Mutating a nanobody against a Methanobrevibacter protein

The target was ABC-three component system middle component 6, from Methanobrevibacter.

Target sequence: MILPNKFLEEKDSLLYVGALLLDKLDVPSSVSELWNQVNDNKSVNNYERFIITLDMLYVLNLIELKNDKIRRINNDS

Starting nanobody, numbered sequentially rather than by an antibody scheme: QVQLQESGGGLVQAGGSLRLSCAASAADIIFEYMGWYRQAPGKERAAAAAALRSGLTGAADSVKGRFTISRDNAKNTVYLQMNSLKPEDTAVYYCAAVEDSPDYDLYWGQGTQVTVSS

Here is the predicted structure of the unmutated complex.
């Protein structure tokens, strides 16, 4: 039996978690508020993983932190 | 077993440049994320730049335009070109990588010191 590793890895991957976090940011949230919304999700798993995912989103310019709130960056085209 | 090895740190005058390298001692492991963090004395570790396997890259606002990240997926190596260095860039720079796997482990290097003198 051969399972497609790429498919399974994307469900548990950093990119999948990043998309999950972005979906939760319809309303700006503190780090603590966001963590409380996602800390029971198996794909997020633990706090370190959560923080690394936020760091990824930040350096990729997908979120910003202002006034202790995380918000999605809306880029007008 | 994954080991991340940083190199390229050192002492440099303000306005100067350094190029950091981080190579993973990996037997065909694919990393979705490779990036650089830094920790200045008395500060929390903060993300500086990241490069995804896809080629998407980014850098923190404080270094944008001065630091450029690149990676070589075939060599499992990530590079950070640091230009126009400022004393505020003085920190230990850590390489980080996230394995592209169901368990998706995070790996850290030992760190390399960058010191920028005025």
């Amino acid at each position: 039996m051969i399972l497609p590793n790429k498919f399974l890895e994307e469900k548990d991957s950093l990119l999948y978690v990043g998309a999950l976090l972005l979906d939760k940011l319809d309303v700006p949230s503190s780090v603590s508020e966001l963590w409380n919304q996602v800390n029971d999700n198996k794909s997020v798993n633990n706090y370190e993983r959560f923080i690394i995912t936020l760091d990824m989103l930040y350096v990729l310019n997908l979120i910003e932190l202002k006034n202790d709130k995380i918000r999605r960056i809306n880029n007008d085209s | 077993q994954v080991q991340l090895q940083e190199s390229g740190g050192g002492l440099v005058q303000a306005g100067g440049s350094l190029r950091l390298s981080c190579a993973a001692s990996a037997a065909d492991i694919i990393f979705e994320y490779m990036g650089w963090y830094r920790q200045a004395p008395g500060k929390e570790r903060a993300a500086a730049a990241a490069a995804l396997r896809s080629g998407l890259t980014g850098a923190a606002d404080s270094v944008k335009g001065r630091f450029t990240i690149s990676r070589d997926n075939a060599k499992n190596t990530v590079y950070l070109q640091m230009n126009s260095l400022k004393p505020e860039d003085t920190a230990v720079y850590y390489c980080a990588a996230v394995e592209d796997s169901p368990d998706y482990d995070l790996y850290w290097g030992q760190g390399t010191q960058v010191t920028v003198s005025s």

Every structure described here, and every gain, loss or tie in binding, was computed rather than measured.

The first variant carried p.Asp105Phe in the nanobody's CDR3 loop, which seemed to help predicted binding. Neither the aspartate nor the phenylalanine made lasting contact with the target, and neighbouring Tyr104 lost its contact with target Leu14, so the contacts did not explain the gain. This became the best design so far.

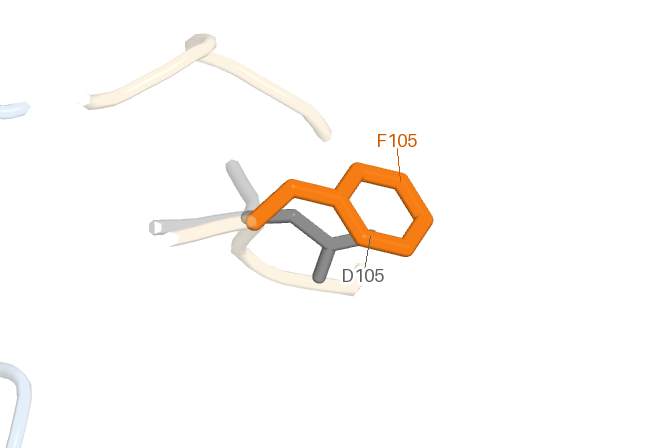
The site of p.Asp105Phe, with the old side chain in gray and the new one in orange; target residues, blue in close-ups, are too distant to appear. Only one of the repeated predictions is pictured each time, with dashes for its possible hydrogen bonds; the text follows the consensus of the predictions, so the two can differ.

With p.Asp100Thr added in CDR3, predicted affinity decreased. Asp100 had rested against target Ser13 and hydrogen-bonded to the backbone of target Leu14, whereas threonine found no steady partner. Binder Glu32 shifted to bond with that backbone, but apparently did not make up the loss. The mutation was dropped.

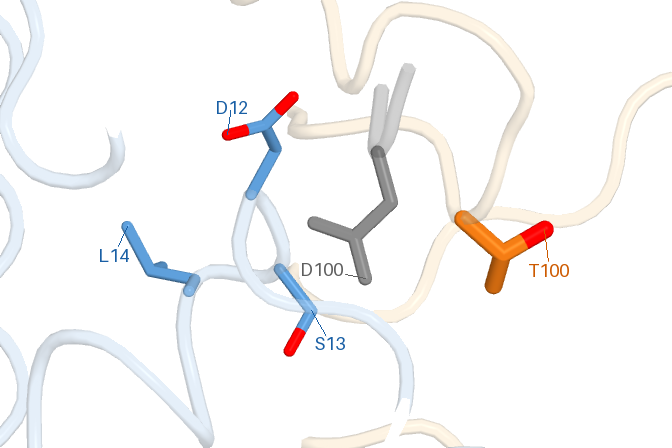
The p.Asp100Thr mutation beside target Asp12, Ser13 and Leu14.

The combination of p.Glu32Trp, p.Ser101Asn and p.Tyr104His seemed to hurt badly in the prediction. In CDR1, Glu32 had contacted target Leu15, while in CDR3, Ser101 had grazed target Asp12 and Tyr104 had lain against target Glu48 and Arg49. The variant could not be placed reliably on the target and was discarded, with no single mutation identifiable as the cause.

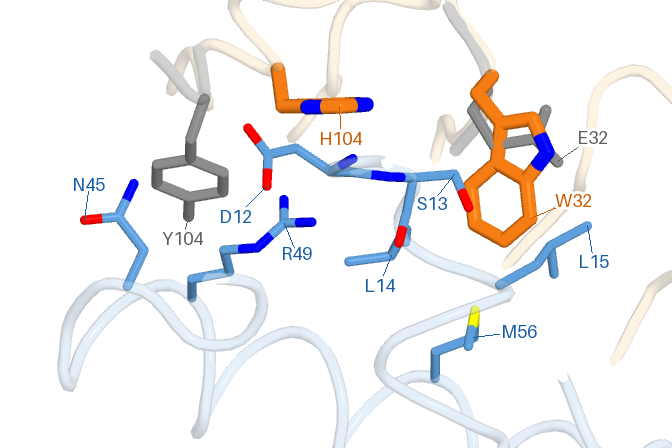
The p.Tyr104His and p.Glu32Trp mutations, overlaid on the earlier pose, with target residues including Leu14, Leu15 and Arg49.

The p.Val98Lys variant was predicted to bind far less strongly. Val98, in CDR3, had made a hydrophobic contact with target Leu14, and with lysine no dependable binding arrangement emerged. A long, charged side chain was probably a poor match for that nonpolar spot, and valine stayed.

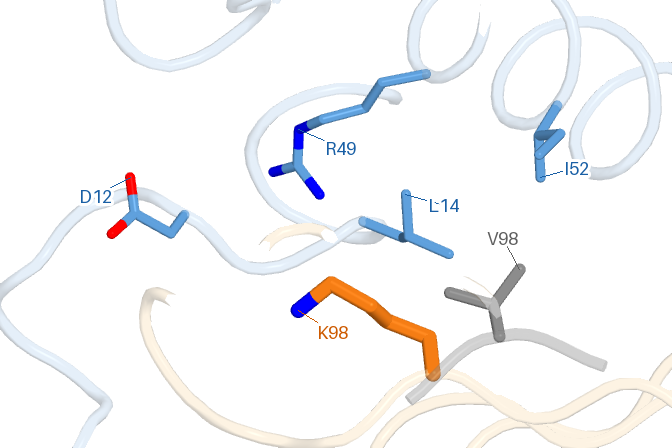
The p.Val98Lys mutation with target Asp12, Leu14, Arg49 and Ile52.

The outcome of p.Tyr33Gln in CDR1 was a less stable modelled complex. Glutamine still reached target Leu14 and Met56, though binder Glu32 lost contact with target Leu15. A flexible, polar amide may have covered the two hydrophobic side chains less well than a broad aromatic ring. Tyrosine was retained.

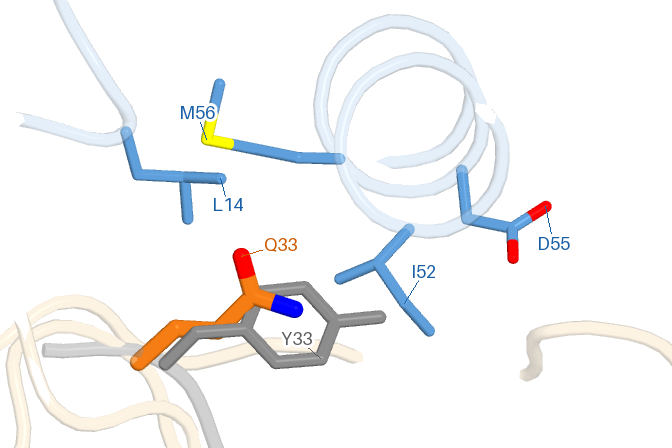
The p.Tyr33Gln mutation with target Leu14, Ile52, Asp55 and Met56.

Had p.Gly58Tyr and p.Pro102Asp been adopted, the expected hold on the target would have been much weaker. Gly58 in CDR2 had only brushed target Val59 and Leu60, as Pro102 in CDR3 had brushed target Asp12 and Asn45. The variant had no trustworthy placement. A ring may have been too bulky at position 58, or losing proline may have loosened CDR3.

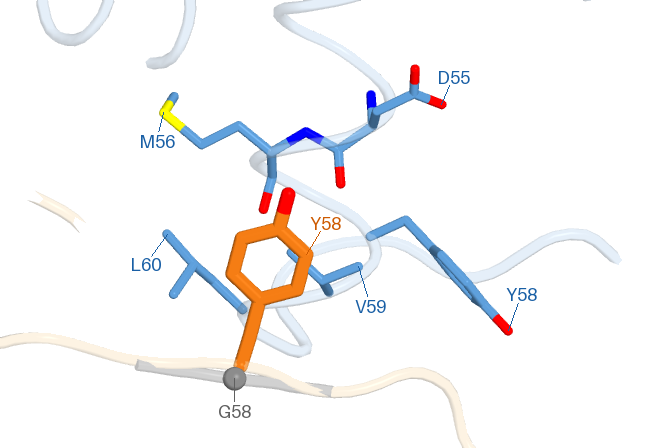
The p.Gly58Tyr mutation, overlaid on the earlier pose, near target Tyr58, Val59 and Leu60.

In CDR3, p.Val98Leu seemed to hurt predicted binding and was set aside. Leucine kept valine's contact with target Leu14, but binder Leu106 lost its contact with target Glu48. Together with the larger loss from lysine, this suggested that position 98 favored a compact shape as well as hydrophobicity.

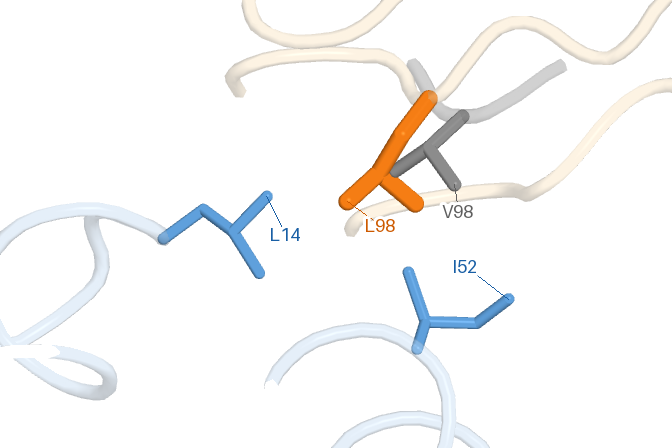
The p.Val98Leu mutation beside target Leu14 and Ile52.

For the variant with p.Gly58Leu and p.Ser101Thr, computed affinity fell sharply. The original residues had made only glancing contacts, Gly58 with target Val59 and Leu60 and Ser101 with target Asp12, yet the variant yielded no convincing complex. Crowding at binder position 58 was again plausible, though not tested alone. Neither mutation was kept.

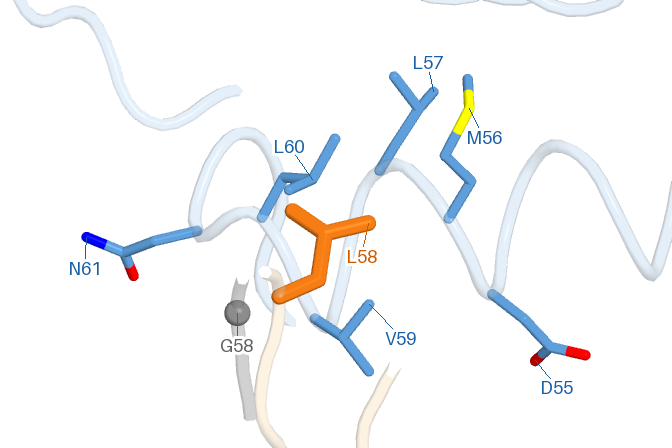
The p.Gly58Leu mutation, overlaid on the earlier pose, near target Met56, Val59 and Leu60.

The p.Ser101Tyr change seemed to do little to predicted binding. Serine had skimmed target Asp12, and tyrosine made no persistent contact, suggesting that its ring sat outside the interface. Binder Glu32 gained hydrogen bonds to the backbone of target Leu14 and Leu15 without a net benefit, and the best design so far kept its serine.

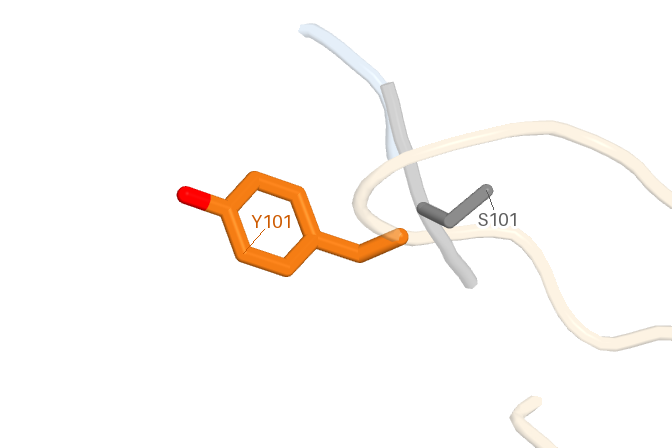
The site of p.Ser101Tyr, with no target residue near enough to be drawn.

A variant combining p.Ala59Met, p.Ser101Arg and p.Tyr104Lys was expected to bind less strongly and was not kept. Binder residue 59 preserved its backbone hydrogen bond to target Val59, but neither Arg101 nor Lys104 engaged the target steadily. The tyrosine's contacts with target Glu48 and Arg49 vanished, as did those of binder Asp100 with target Ser13 and Leu14. Either loss could have contributed.

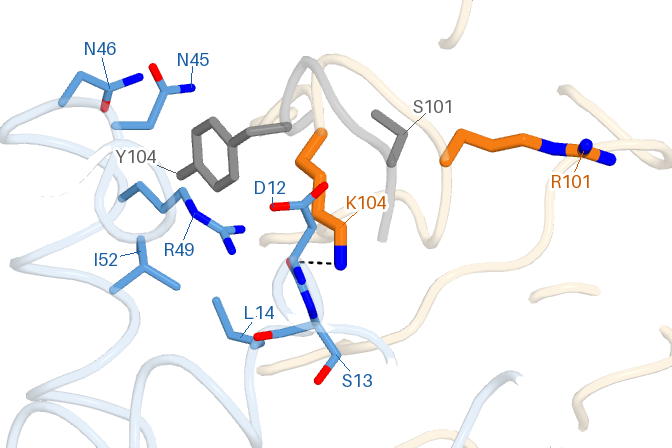
The p.Tyr104Lys and p.Ser101Arg mutations with target residues including Asp12, Leu14 and Arg49.

Pairing p.Tyr33Phe with p.Asp100Asn destabilized the modelled complex. Phe33 still lay against target Leu14 and Met56, and Asn100 still met target Ser13, but the aspartate's hydrogen bond to the backbone of target Leu14 was gone. A neutral amide may have been a poorer acceptor there, although the missing tyrosine hydroxyl could also have mattered. Both mutations were dropped.

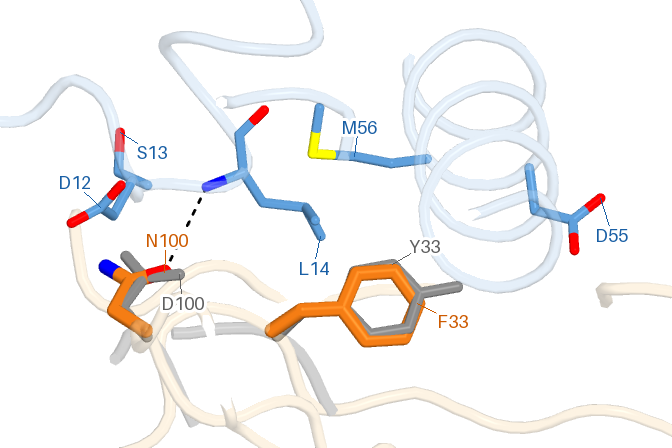
The p.Asp100Asn and p.Tyr33Phe mutations with target residues including Ser13, Leu14 and Met56.

With p.Gly58Glu and p.Val98Pro in place, the target would be held far more weakly, according to the prediction. Gly58 had sat at the edge of target Val59 and Leu60, and Val98 against target Leu14, but the variant had no reliable docking position. A charge beside hydrophobic residues or a proline distorting CDR3 could each have been responsible, and the pair was rejected.

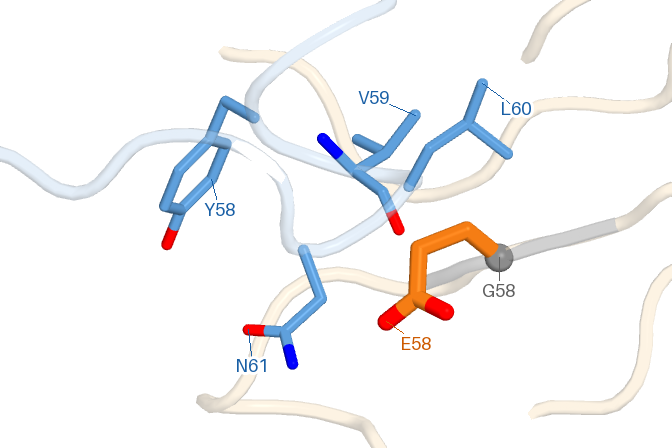
The p.Gly58Glu mutation, overlaid on the earlier pose, near target Tyr58, Val59, Leu60 and Asn61.

Together, p.Ser54Asn, p.Asp100Thr and p.Tyr104Phe seemed to help predicted binding. In CDR2, Asn54 lightly touched target Leu15, where serine had had no regular partner. Thr100 gave up the aspartate's hydrogen bond but settled against target Asp12 and Leu14. Phe104 kept the ring's contacts with target Glu48 and Arg49 and added Ile52.

Elsewhere, binder Glu32 bonded to the backbone of target Leu14 and binder Leu52 reached target Leu15, while binder Leu56 left target Leu60. Better nonpolar packing may have driven the gain, but no one mutation could be credited. Since p.Asp100Thr had hurt alone, its companions apparently changed or outweighed its effect. All three entered the best design so far.

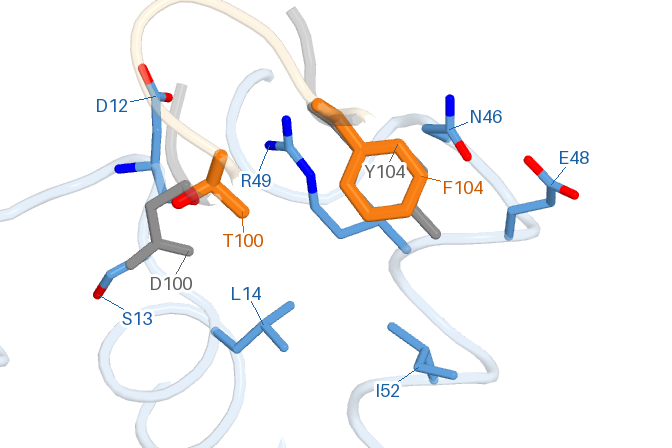
The p.Tyr104Phe and p.Asp100Thr mutations with target residues including Asp12, Leu14, Glu48, Arg49 and Ile52.

On that new background, the p.Phe104Leu variant's predicted affinity decreased. Leucine stayed against target Arg49 but exchanged target Glu48 and Ile52 for Ser13 and Leu14, while binder Ser101 gained contact with target Asp12. A flat ring probably fitted better along the helix bearing those long glutamate and arginine side chains. Phenylalanine remained.

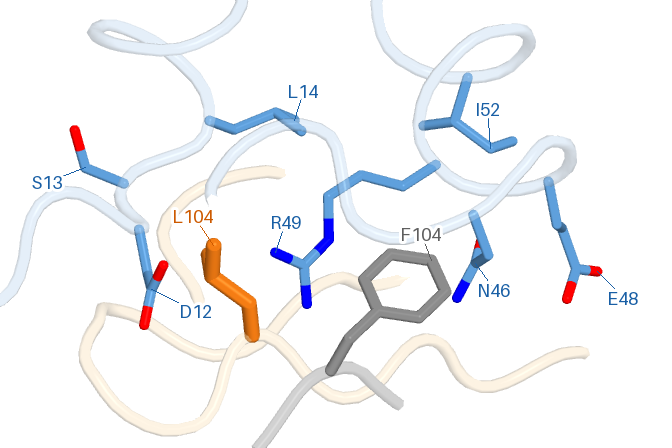
The p.Phe104Leu mutation with target residues including Ser13, Leu14, Glu48, Arg49 and Ile52.

The double change of p.Thr57Glu and p.Asp103Gly seemed to help in the prediction, and both were carried forward. Position 57 in CDR2 only grazed target Leu60 before and after. In CDR3, Asp103 had lacked a steady contact, whereas the backbone of Gly103 hydrogen-bonded to target Asp12. Glycine's flexibility, or the removal of a negative charge near that aspartate, may have allowed the approach, though the two mutations were not separated.

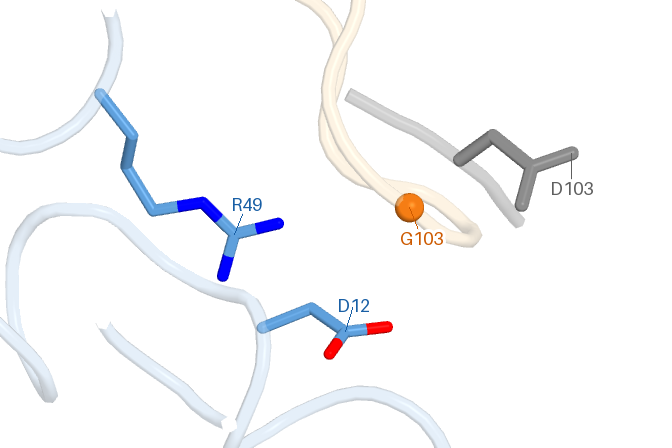
The p.Asp103Gly mutation with target Asp12 and Arg49.

The variant carrying p.Leu52Tyr, p.Ala59Tyr and p.Pro102Asn was predicted to bind much less strongly and was discarded. Leu52 had nestled against target Leu15 and Met56, Ala59 had paired its backbone with that of target Val59, and Pro102 had brushed target Asp12. No credible arrangement remained. Two large rings may have crowded CDR2, but losing the proline could also have contributed.

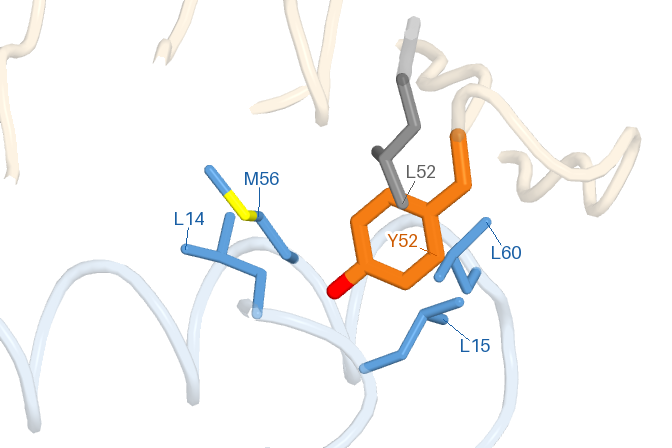
The p.Leu52Tyr mutation with target Leu14, Leu15, Met56 and Leu60.

The outcome of p.Glu32Leu with p.Phe104Asp was a strongly destabilized modelled complex, too uncertain to show new contacts. Glu32 had hydrogen-bonded to the backbone of target Leu14 and Leu15, which a leucine side chain cannot do. Phe104 had covered target Asn46, Glu48 and Arg49, where aspartate offered less surface and possible repulsion from the glutamate. Either might explain the loss, and neither was kept.

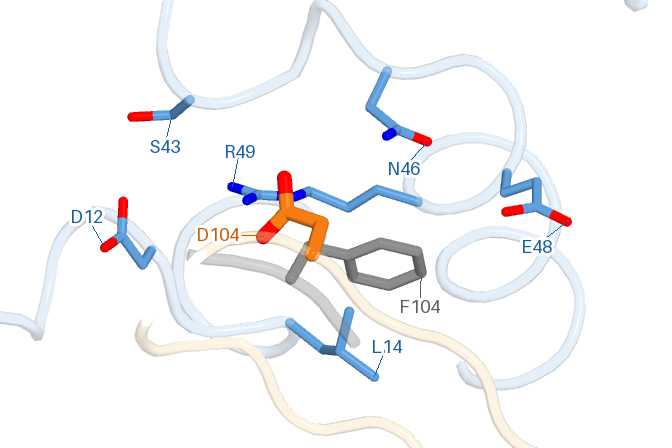
The p.Phe104Asp mutation, overlaid on the earlier pose, near target Asn46, Glu48 and Arg49.

Had p.Leu52Ser been adopted, the predicted grip on the target would have been far weaker. This CDR2 leucine had bridged target Leu15 and Met56, and replacing it was enough to leave the nanobody without a well-defined placement. Small, polar serine probably could not cover that hydrophobic patch.

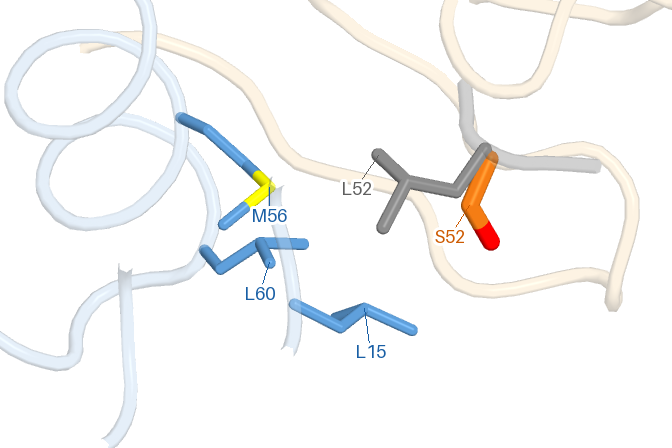
The p.Leu52Ser mutation, overlaid on the earlier pose, near target Leu15, Met56 and Leu60.

Combining p.Ala50Val in CDR2 with p.Leu106Val in CDR3 seemed to hurt predicted binding severely. Val50 pressed against target Val59 and Leu60, where alanine had scarcely reached Val59, and Val106 still met target Glu48 and Ile52. Binder Tyr33 gained target Ile52, but binder Ala60 lost target Tyr58, and binder Thr100 lost target Asp12 and Ser13. The altered side-chain sizes may have shifted how the nanobody sat. Both mutations were dropped.

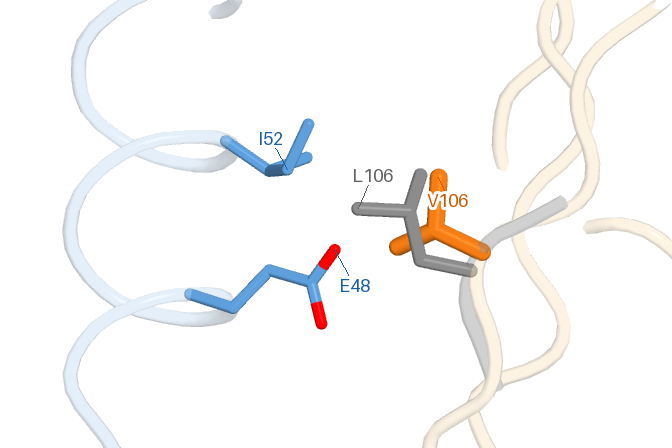
The p.Leu106Val mutation beside target Glu48 and Ile52.

The best design overall carried p.Ser54Asn, p.Thr57Glu, p.Asp100Thr, p.Asp103Gly, p.Tyr104Phe and p.Asp105Phe. It was predicted to be far better than the starting nanobody, with moderate confidence in its modelled interface.

Final sequence: QVQLQESGGGLVQAGGSLRLSCAASAADIIFEYMGWYRQAPGKERAAAAAALRNGLEGAADSVKGRFTISRDNAKNTVYLQMNSLKPEDTAVYYCAAVETSPGFFLYWGQGTQVTVSS

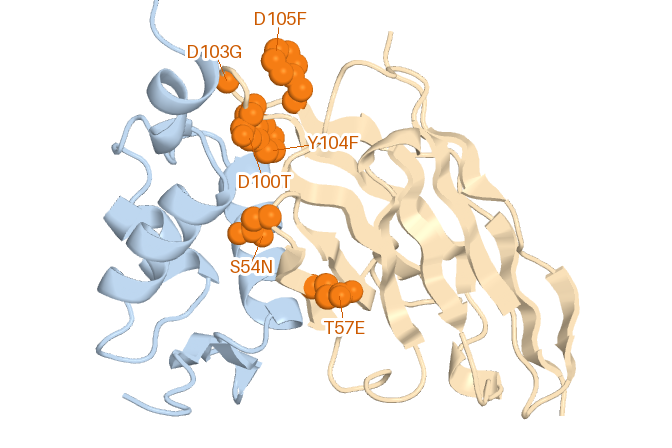
The whole final complex, with the target in pale blue, the binder in pale orange and the side chains that differ from the start as orange spheres.

The predictions favored a binder that covered target Leu14, Leu15 and Met56 with well-fitted hydrophobic side chains: an aromatic ring at binder position 33, leucine at 52 and compact valine at 98. Along the target surface from Asn46 to Ile52, they favored phenylalanine at binder position 104, alongside Leu106. Phenylalanine at 105 also helped, for no reason evident in the contacts.

Around this core, the favored design hydrogen-bonded through Glu32 to the backbone of target Leu14 and Leu15, through framework Tyr37 to target Asp55, and through the backbones of Ala59 and Gly103 to target Val59 and Asp12, respectively. Binder Thr100 lay along target Asp12 to Leu14, but was favored only in the company of other mutations.

The predictions argued against trading the hydrophobic side chains at binder positions 33, 52 and 98 for polar or charged ones, enlarging Val98, or removing the ring at 104. Replacing Gly58 or Pro102 also looked risky, although that evidence came only from combined mutations.